Improving a nanobody against a response regulator receiver protein, one design at a time

The target is a response regulator receiver protein from Sphaerobacter, and the binder is a nanobody.

Target sequence: MQYSHAMKDVAMQFVLLDPNPDSAAEVRYVLSEAGHDVALATTIDEACRAAVLTSPDAVLVSTTATQIDVRLLRDKLQQLNYTGPILRIEPGME
Starting design, the first parent: DVQLQASGGGSVQAGGSLRLSCVASQNISTSNAMGWYRQVPGSQRERVALIISSLSLYAGSVEGRFTISRDNAKNSIYLQMNNLKPEDSAVYYCRADLDRAYWGQGTQVTVSS

Here is the predicted structure of the unmutated complex.
Amino acid sequence: MQYSHAMKDVAMQFVLLDPNPDSAAEVRYVLSEAGHDVALATTIDEACRAAVLTSPDAVLVSTTATQIDVRLLRDKLQQLNYTGPILRIEPGME
Amino acid sequence: DVQLQASGGGSVQAGGSLRLSCVASQNISTSNAMGWYRQVPGSQRERVALIISSLSLYAGSVEGRFTISRDNAKNSIYLQMNNLKPEDSAVYYCRADLDRAYWGQGTQVTVSS
């Protein structure tokens, strides 16, 4: 009967921008097993829509997403009043 | 309530390395986010690195130079900072995200050119 009862966990909300479905599924699985929610996105526009809909605690960008213009992502999120962090996922630490 | 104590700051020349440590007063589940933030006087505190379960997440400005890690047996997280630059100079804070945010006291990192 004991899971995380003593330290009332706060579920965090993430938007994960990762065009690769296999790596996206793995990251989402790890975060979901830890009790967090993840909205998936494969493009900058999808990530921006997800950020508006879910008000995430962080927007995550997969390091395998080498074609993603993080500067453009930041600018668009800022235009949408997103002030949270944009974080890169370190490869090989999963 | 949880107490966090950060240590390991100091002065180094550019290109040098430092390792920061943060010890929690009790065990914190790996499902909770823990991390490192830094602040330069007059600016807002910025997120540097975050560790949740098996995932390590980094601000773009430190990616490839900094490594966050966790030792559950010691209730500790660490920040290995390599190839330090003057712009990394700041007060570094550790944080745990549980029922609310818990912050450690800062540790000063000064990188001289």

Every structure and every change in binding described here was computed; none was measured in a laboratory.

1. The Asn32Gln, Tyr58Gln variant shows unchanged predicted binding to the target. In the parent, Asn32 in CDR1 hydrogen-bonds to the target's Asp9, and Gln32 makes no lasting contact in its place. In CDR2, Tyr58 pairs backbone to backbone with the target's Arg88, and also hydrogen-bonds to and lies against Glu90. Gln58 keeps all of this. Elsewhere, the binder's Glu63 loses its salt bridge to Arg88, and Asp99 loses a backbone bond to Lys8. The contacts do not explain why these losses carry no predicted cost. The parent is still the starting design.

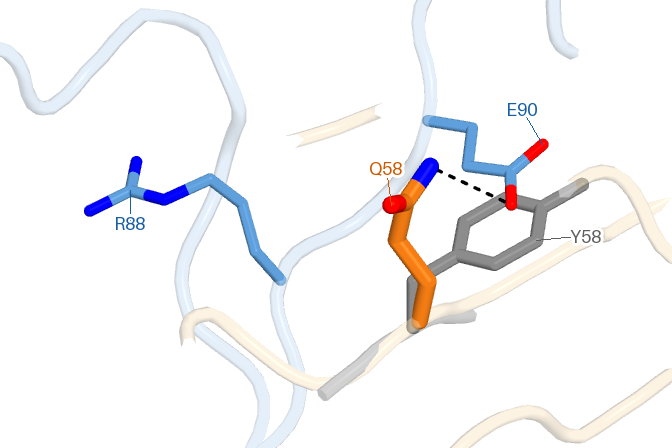
Tyr58Gln beside the target's Arg88 and Glu90, with the old side chain in gray, the new one in orange and the target's residues in blue. The close-ups each come from a single predicted structure, whose polar contacts are dashed; only those that persist from model to model count as bonds in the text.

2. For the Ser31Lys, Asp99Glu variant, the predicted strength of binding grows. Ser31, in CDR1, rests on the target's Ala34, and its backbone bonds to His36. Lys31 still rests on Ala34, but the backbone bond is absent from this model. In CDR3, Asp99 gives up its backbone bond to Lys8, and the longer Glu99 lies against Met7, though its negative charge comes close to Asp9. Greater side-chain reach may help at both positions, but the pair was tested together, so neither substitution can take the credit. Both enter the new parent.

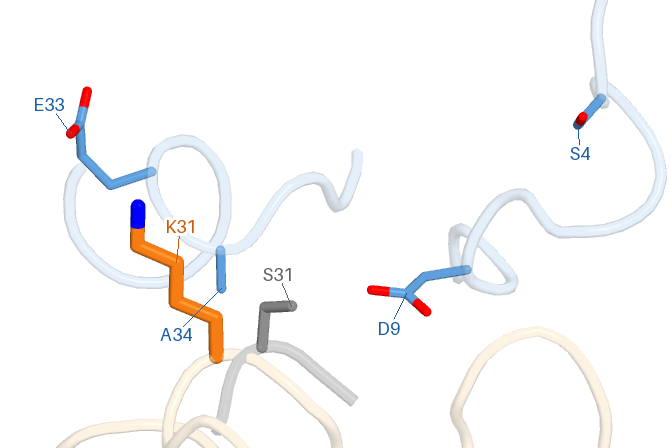
Ser31Lys near the target's Ala34, with Glu33, Asp9 and Ser4 also drawn.

3. Record for Arg100Leu. Predicted outcome: large loss of affinity. Arg100, in CDR3, has only a glancing contact with the target's Val10, and Leu100 has no steady contact at all. That is a small direct change for so large a drop. The whole modelled binder also shifts, however, and the neighbouring Leu98 loses its backbone bond to Val10. The positive charge of arginine may help to hold the loop in place, although the contacts do not show how. The parent is unchanged.

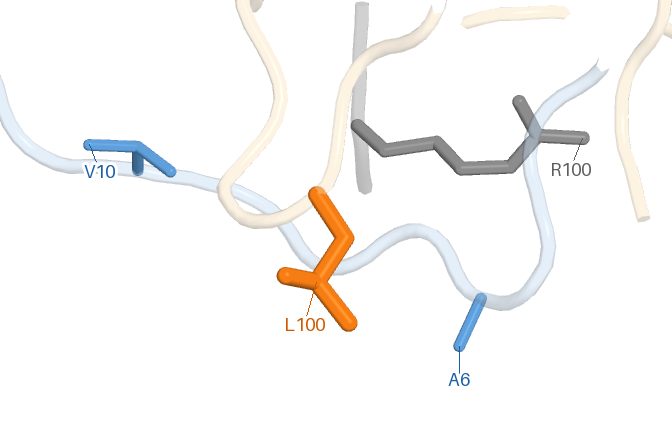
Arg100Leu beside the target's Val10 and Ala6.

4. The Lys31Ile change seems to hurt, and the predicted loss is large. In the parent, Lys31 lies on the target's Ala34, at the end of a helix. With Ile31 the modelling settles on no reliable placement for the binder, so there are no new contacts to compare. Isoleucine is greasy enough to sit beside alanine, but it lacks lysine's charge and length, and one or both of these probably matter here. The parent keeps Lys31.

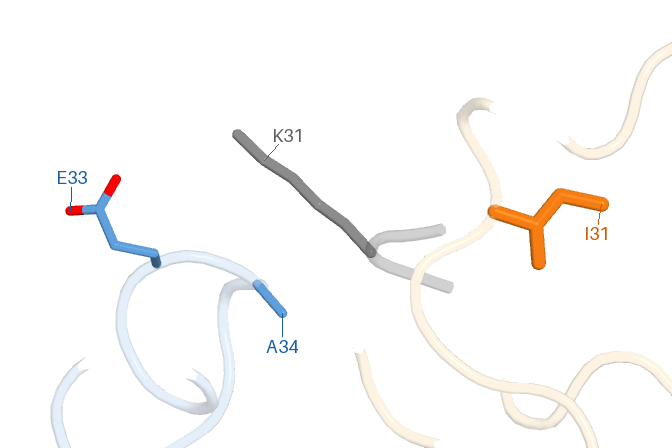
Lys31Ile, laid onto the parent's pose, near the target's Ala34 and Glu33.

5. The Ser54Asn variant shows reduced predicted binding to the target. Ser54, in CDR2, just grazes the target's Val30. Asn54 gains a backbone-to-backbone hydrogen bond with Gly92, which looks like an improvement on its own. Away from the substitution, Asn32 loses its hydrogen bond to Asp9. That loss may outweigh the gain, but the contacts do not settle the question. Ser54 stays in the parent.

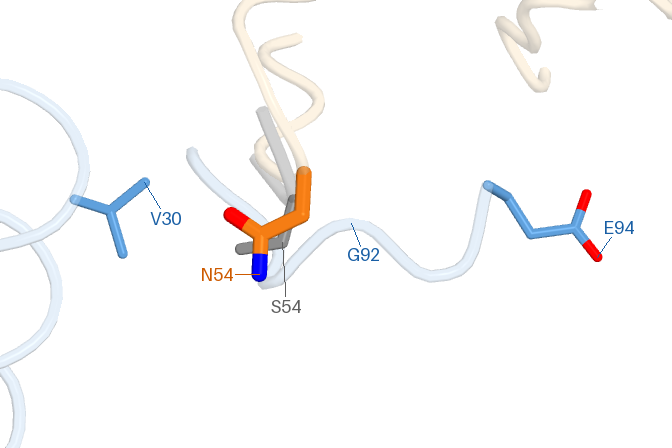
Ser54Asn near the target's Val30, Gly92 and Glu94.

6. For the Leu55Tyr, Ser56Ala variant, the predicted strength of binding grows. Leu55, in CDR2, sits on Val30 and Leu31 of a target helix. Tyr55 covers both and reaches Val27 and Ile89 as well. Position 56 bonds to the target's Glu90 through its backbone, so Ala56 keeps that bond despite losing the serine hydroxyl. The larger aromatic ring, with its wider nonpolar contact, is the likelier source of the gain, but the two substitutions were not separated. Both are carried into the new parent.

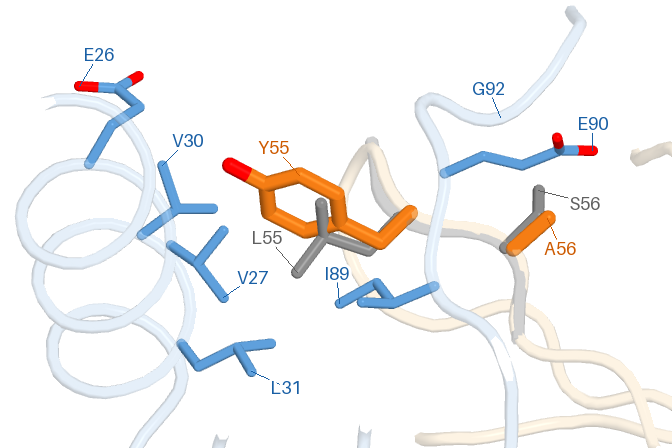
Leu55Tyr and Ser56Ala against the target's Val27, Val30, Leu31, Ile89 and Glu90.

7. Record for Ser54Arg. Predicted outcome: gain of affinity. In this parent, Ser54 already pairs with the target's Gly92 through its backbone, and Arg54 keeps that pairing. The new side chain adds a salt bridge to Glu26 on the target helix. Leu57 also gains contact with Phe14, while Ile52 loses contact with His36. Opposite charges attract, so the salt bridge is a reasonable explanation for the improvement. Arg54 joins the parent.

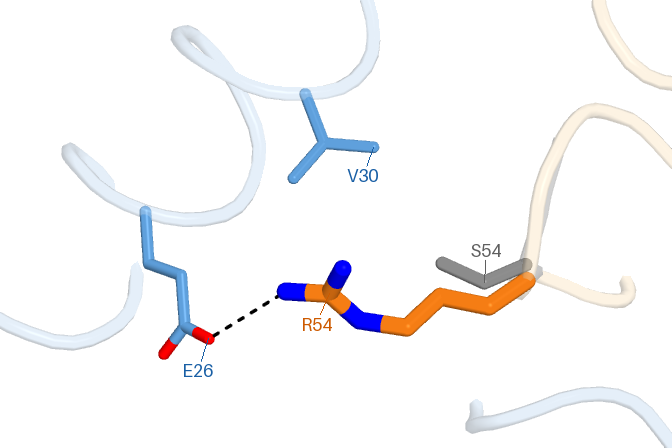
Ser54Arg near the target's Glu26 and Val30.

8. The Tyr55Phe change seems to hurt, by prediction. Tyr55 lies on the target's Val27, Val30, Leu31 and Ile89, and Phe55 touches the same four residues. The one chemical difference is the lost hydroxyl, so that polar group probably contributes something, even though no hydrogen bond from it appears among the contacts. Leu57, two residues along, also loses its contact with Phe14. The parent keeps Tyr55.

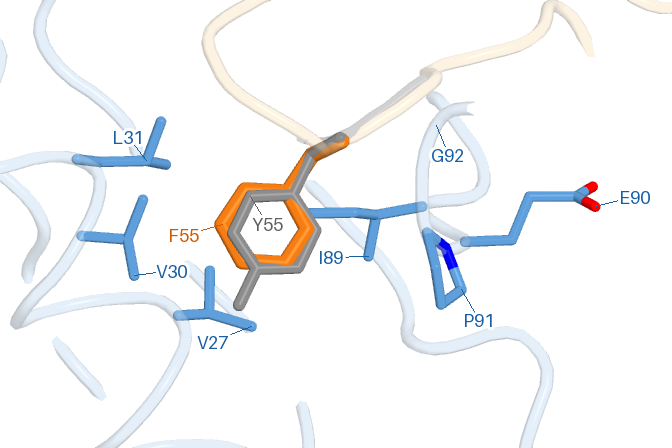
Tyr55Phe over the target's Val27, Val30, Leu31 and Ile89.

9. The Asp97Ser variant shows greatly reduced predicted binding to the target. Asp97, in CDR3, lies against the target's Val10, and the smaller Ser97 only brushes it. Arg54 picks up a contact with Val30, but Leu50 comes away from Met12 and Leu57 from Phe14. Serine is both shorter than aspartate and uncharged, and either difference could be behind the weakening. The parent keeps Asp97.

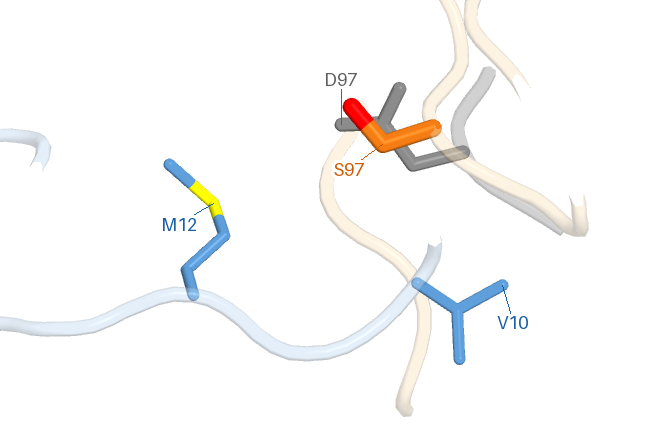
Asp97Ser near the target's Val10 and Met12.

10. For the Leu98Asp variant, the predicted strength of binding shrinks. Leu98, in CDR3, bonds to the target's Val10 from backbone to backbone. With Asp98 that bond is gone, leaving a faint contact with the same valine, and Asn32 loses its hydrogen bond to Asp9. Replacing a nonpolar side chain with a charged one appears to disturb how this loop sits, even though the contact at stake belongs to the backbone. Leu98 remains in the parent.

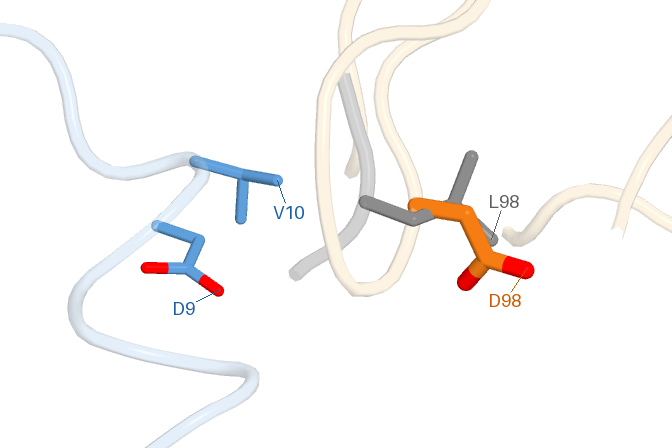
Leu98Asp beside the target's Val10 and Asp9.

11. Record for Arg54Gly, Tyr58Phe. Predicted outcome: large loss of affinity. Gly54 keeps the backbone bond to the target's Gly92 but has no side chain to hold the salt bridge to Glu26. Phe58 keeps the backbone pairing with Arg88 and the contact with Glu90. Farther away, the Asn32 bond to Asp9, the Leu50 contact with Met12 and the Leu98 bond to Val10 all disappear. The missing salt bridge is a plausible part of the cause, but the substitutions came together and the blame cannot be divided. The parent stays as it is.

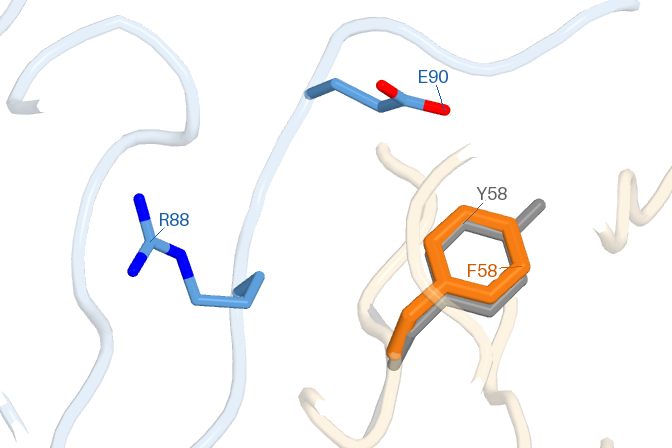
Tyr58Phe beside the target's Arg88 and Glu90.

12. The Asn32Lys, Arg54Met change seems to hurt, with a large predicted loss. Lys32 replaces the hydrogen bond to the target's Asp9 with a salt bridge, which on paper suits a negatively charged partner. Met54 keeps the backbone bond to Gly92 and rests on Val30, but it cannot pair with Glu26. The new salt bridge evidently does not make up for whatever is lost, and the pairing leaves open which substitution does the harm. Asn32 and Arg54 both stay in the parent.

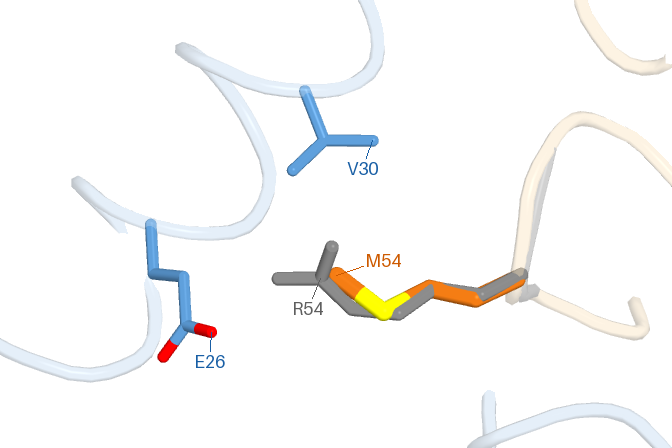
Arg54Met near the target's Glu26 and Val30.

13. The Lys31Asn, Tyr55Ile variant shows greatly reduced predicted binding to the target. Asn31 still touches Ala34, but the backbone bond that Lys31 makes to His36 in this parent is gone. Ile55 stays on Val27, Val30 and Leu31 but no longer reaches Ile89. The Asn32 bond to Asp9 and the Leu98 bond to Val10 are also lost. Both new side chains are smaller than those they replace, which may explain the thinner contact, though their separate shares are unknown. The parent is unchanged.

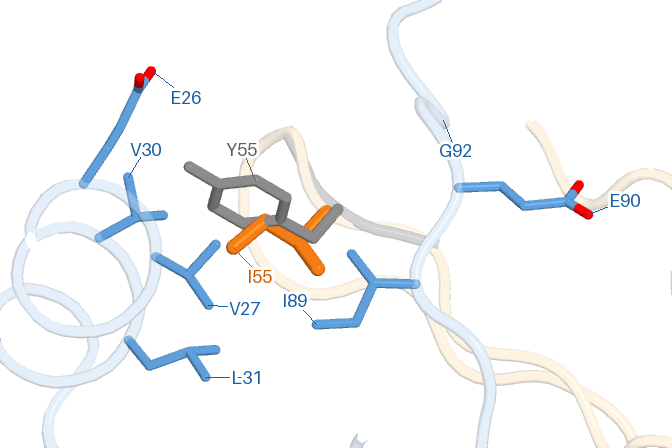
Tyr55Ile over the target's Val27, Val30, Leu31 and Ile89.

14. For the Tyr55Asp variant, the predicted strength of binding shrinks sharply. Tyr55 covers a nonpolar patch made by the target's Val27, Val30, Leu31 and Ile89. With Asp55, the model finds no dependable placement for the binder. A small, negatively charged side chain is a poor match for four greasy neighbours, which is the likely reason. Tyr55 stays in the parent.

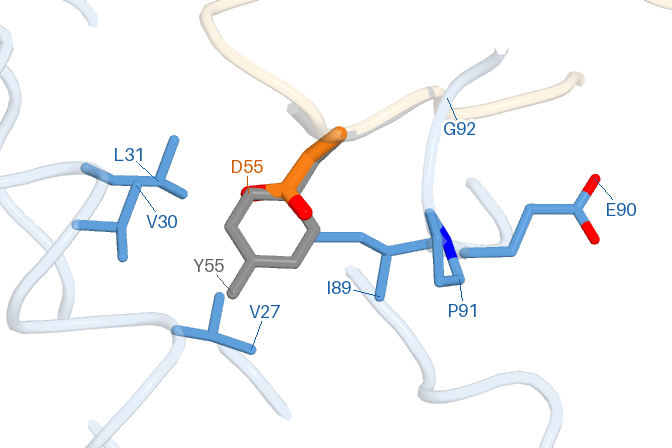
Tyr55Asp, laid onto the parent's pose, over the target's Val27, Val30, Leu31 and Ile89.

15. Record for Leu50Arg. Predicted outcome: large loss of affinity. Leu50, at the start of CDR2, rests on the target's Met12, one nonpolar side chain against another. Arg50 leaves the binder without a trustworthy modelled position. Placing a long, charged side chain where a greasy one sat probably disrupts the fit. The parent keeps Leu50.

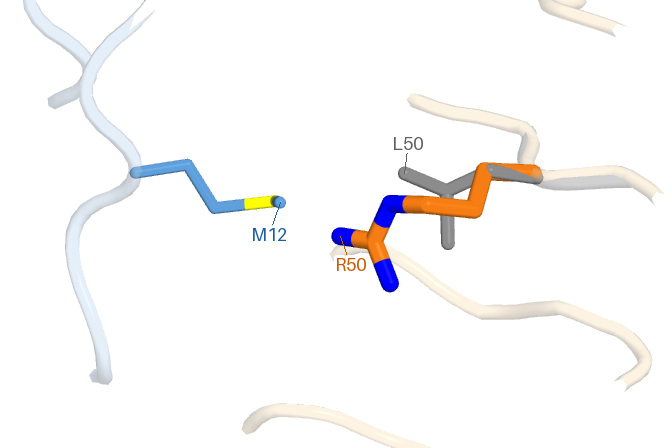
Leu50Arg, laid onto the parent's pose, near the target's Met12.

16. The Tyr55Leu, Leu57Lys change seems to hurt, and the predicted loss is large. Leu57, in CDR2, is surrounded by the target's Phe14, Leu60, Leu87 and Ile89, while Tyr55 covers the neighbouring helix. With both replaced, no convincing pose emerges. A charged lysine is ill suited to such nonpolar surroundings, but Leu55 came with it, so the loss cannot be assigned to either one. The parent keeps Tyr55 and Leu57.

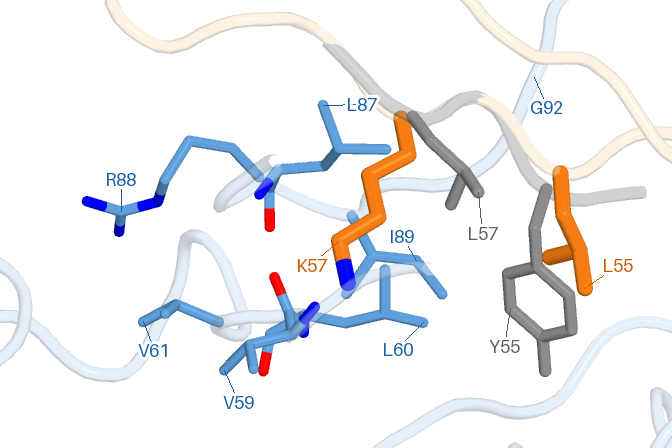
Tyr55Leu and Leu57Lys, laid onto the parent's pose, near the target's Leu60, Leu87 and Ile89.

17. The Tyr55Leu, Glu99Ser variant shows greatly reduced predicted binding to the target. Leu55 touches the same four target residues as Tyr55. Ser99 loses the contact that Glu99 makes with Met7 and merely skims Val10. Leu57 also leaves Phe14, Asp97 leaves Val10, and Leu98 loses its backbone bond there. The shorter serine may loosen CDR3, but leucine also lacks tyrosine's ring and hydroxyl, and the two effects are not separated. The parent stands.

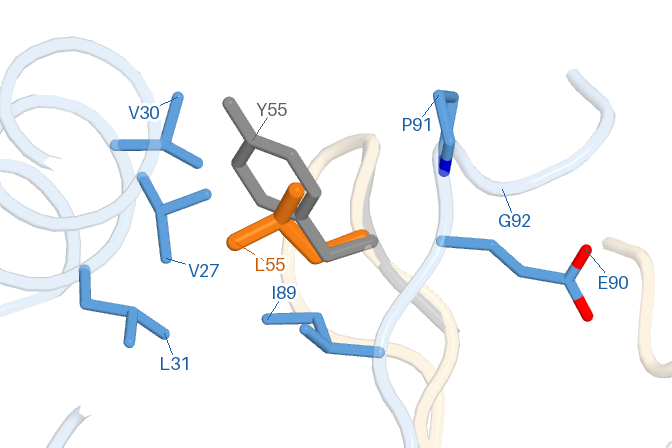
Tyr55Leu over the target's Val27, Val30, Leu31 and Ile89.

18. For the Lys31Ser variant, the predicted strength of binding shrinks sharply. This puts back the residue of the starting design, now within an otherwise improved parent. Ser31 hardly meets Ala34 and loses the backbone bond to His36. Leu50 comes away from Met12, and the binder's Glu63 ends up near the target's Glu90, which has the same charge. Lysine's length and charge are the likely assets, and because this substitution was made alone, it shows that the present parent depends on Lys31. Lys31 stays.

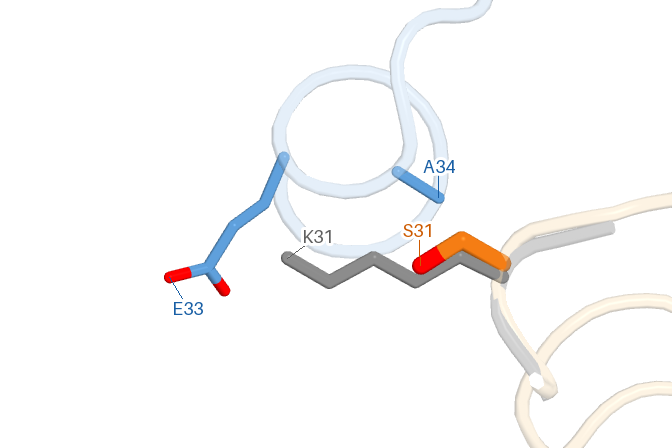
Lys31Ser near the target's Ala34 and Glu33.

The best design overall is the parent that has stood since Ser54Arg was adopted. It carries Ser31Lys, Ser54Arg, Leu55Tyr, Ser56Ala and Asp99Glu, and its predicted gain over the starting design is large.

Final design: DVQLQASGGGSVQAGGSLRLSCVASQNISTKNAMGWYRQVPGSQRERVALIISRYALYAGSVEGRFTISRDNAKNSIYLQMNNLKPEDSAVYYCRADLERAYWGQGTQVTVSS

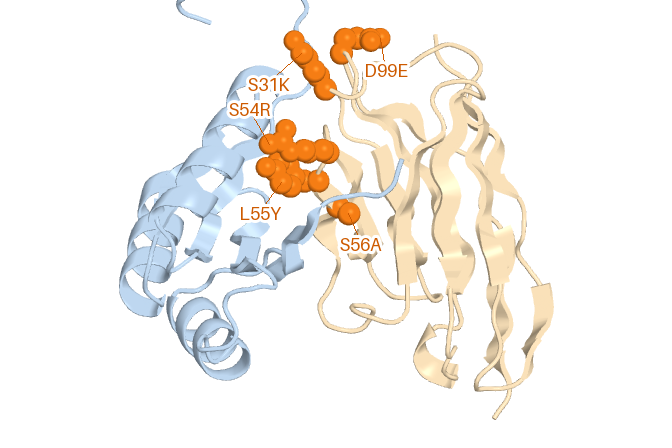
The whole final complex, with the target in pale blue, the binder in pale orange and the substituted side chains as orange spheres.

What this target wants from a binder

The predictions favor a CDR2 that is mostly nonpolar, with one positive charge near its tip. Position 55 faces Val27, Val30, Leu31 and Ile89 and is best filled by tyrosine: phenylalanine alone is predicted to weaken binding, aspartate alone to do so severely, and isoleucine and leucine appear only in pairs that fared badly. Position 54 favors arginine, which can pair with Glu26. Asparagine did worse than serine there in an earlier parent, while glycine and methionine were tried only alongside other substitutions. Leucine suits position 50, against Met12, where arginine should be avoided. Leucine also looks right at position 57, though lysine was never tested there alone.

In CDR1, the predictions favor lysine at position 31, since both isoleucine and serine, each tried alone, cost a great deal. Asparagine at 32 can bond to Asp9, but its importance is uncertain: glutamine came with no predicted change, and lysine was tried only in a losing pair.

In CDR3, Asp97, Leu98 and Arg100 are each best left alone, as every single replacement tried there weakened predicted binding. Glutamate at 99 belongs to the best design, but its own share is unproven, as is that of Ala56. Position 58 tolerated glutamine in the starting design, and its backbone pairing with Arg88 survived every change made there.

The broader lesson is to match greasy side chains to the target's nonpolar patch, place positive charge where it can meet Glu26, and keep charge away from positions 50 and 55. Keeping the same contacts is no guarantee of keeping the predicted affinity, as the change from tyrosine to phenylalanine at 55 shows.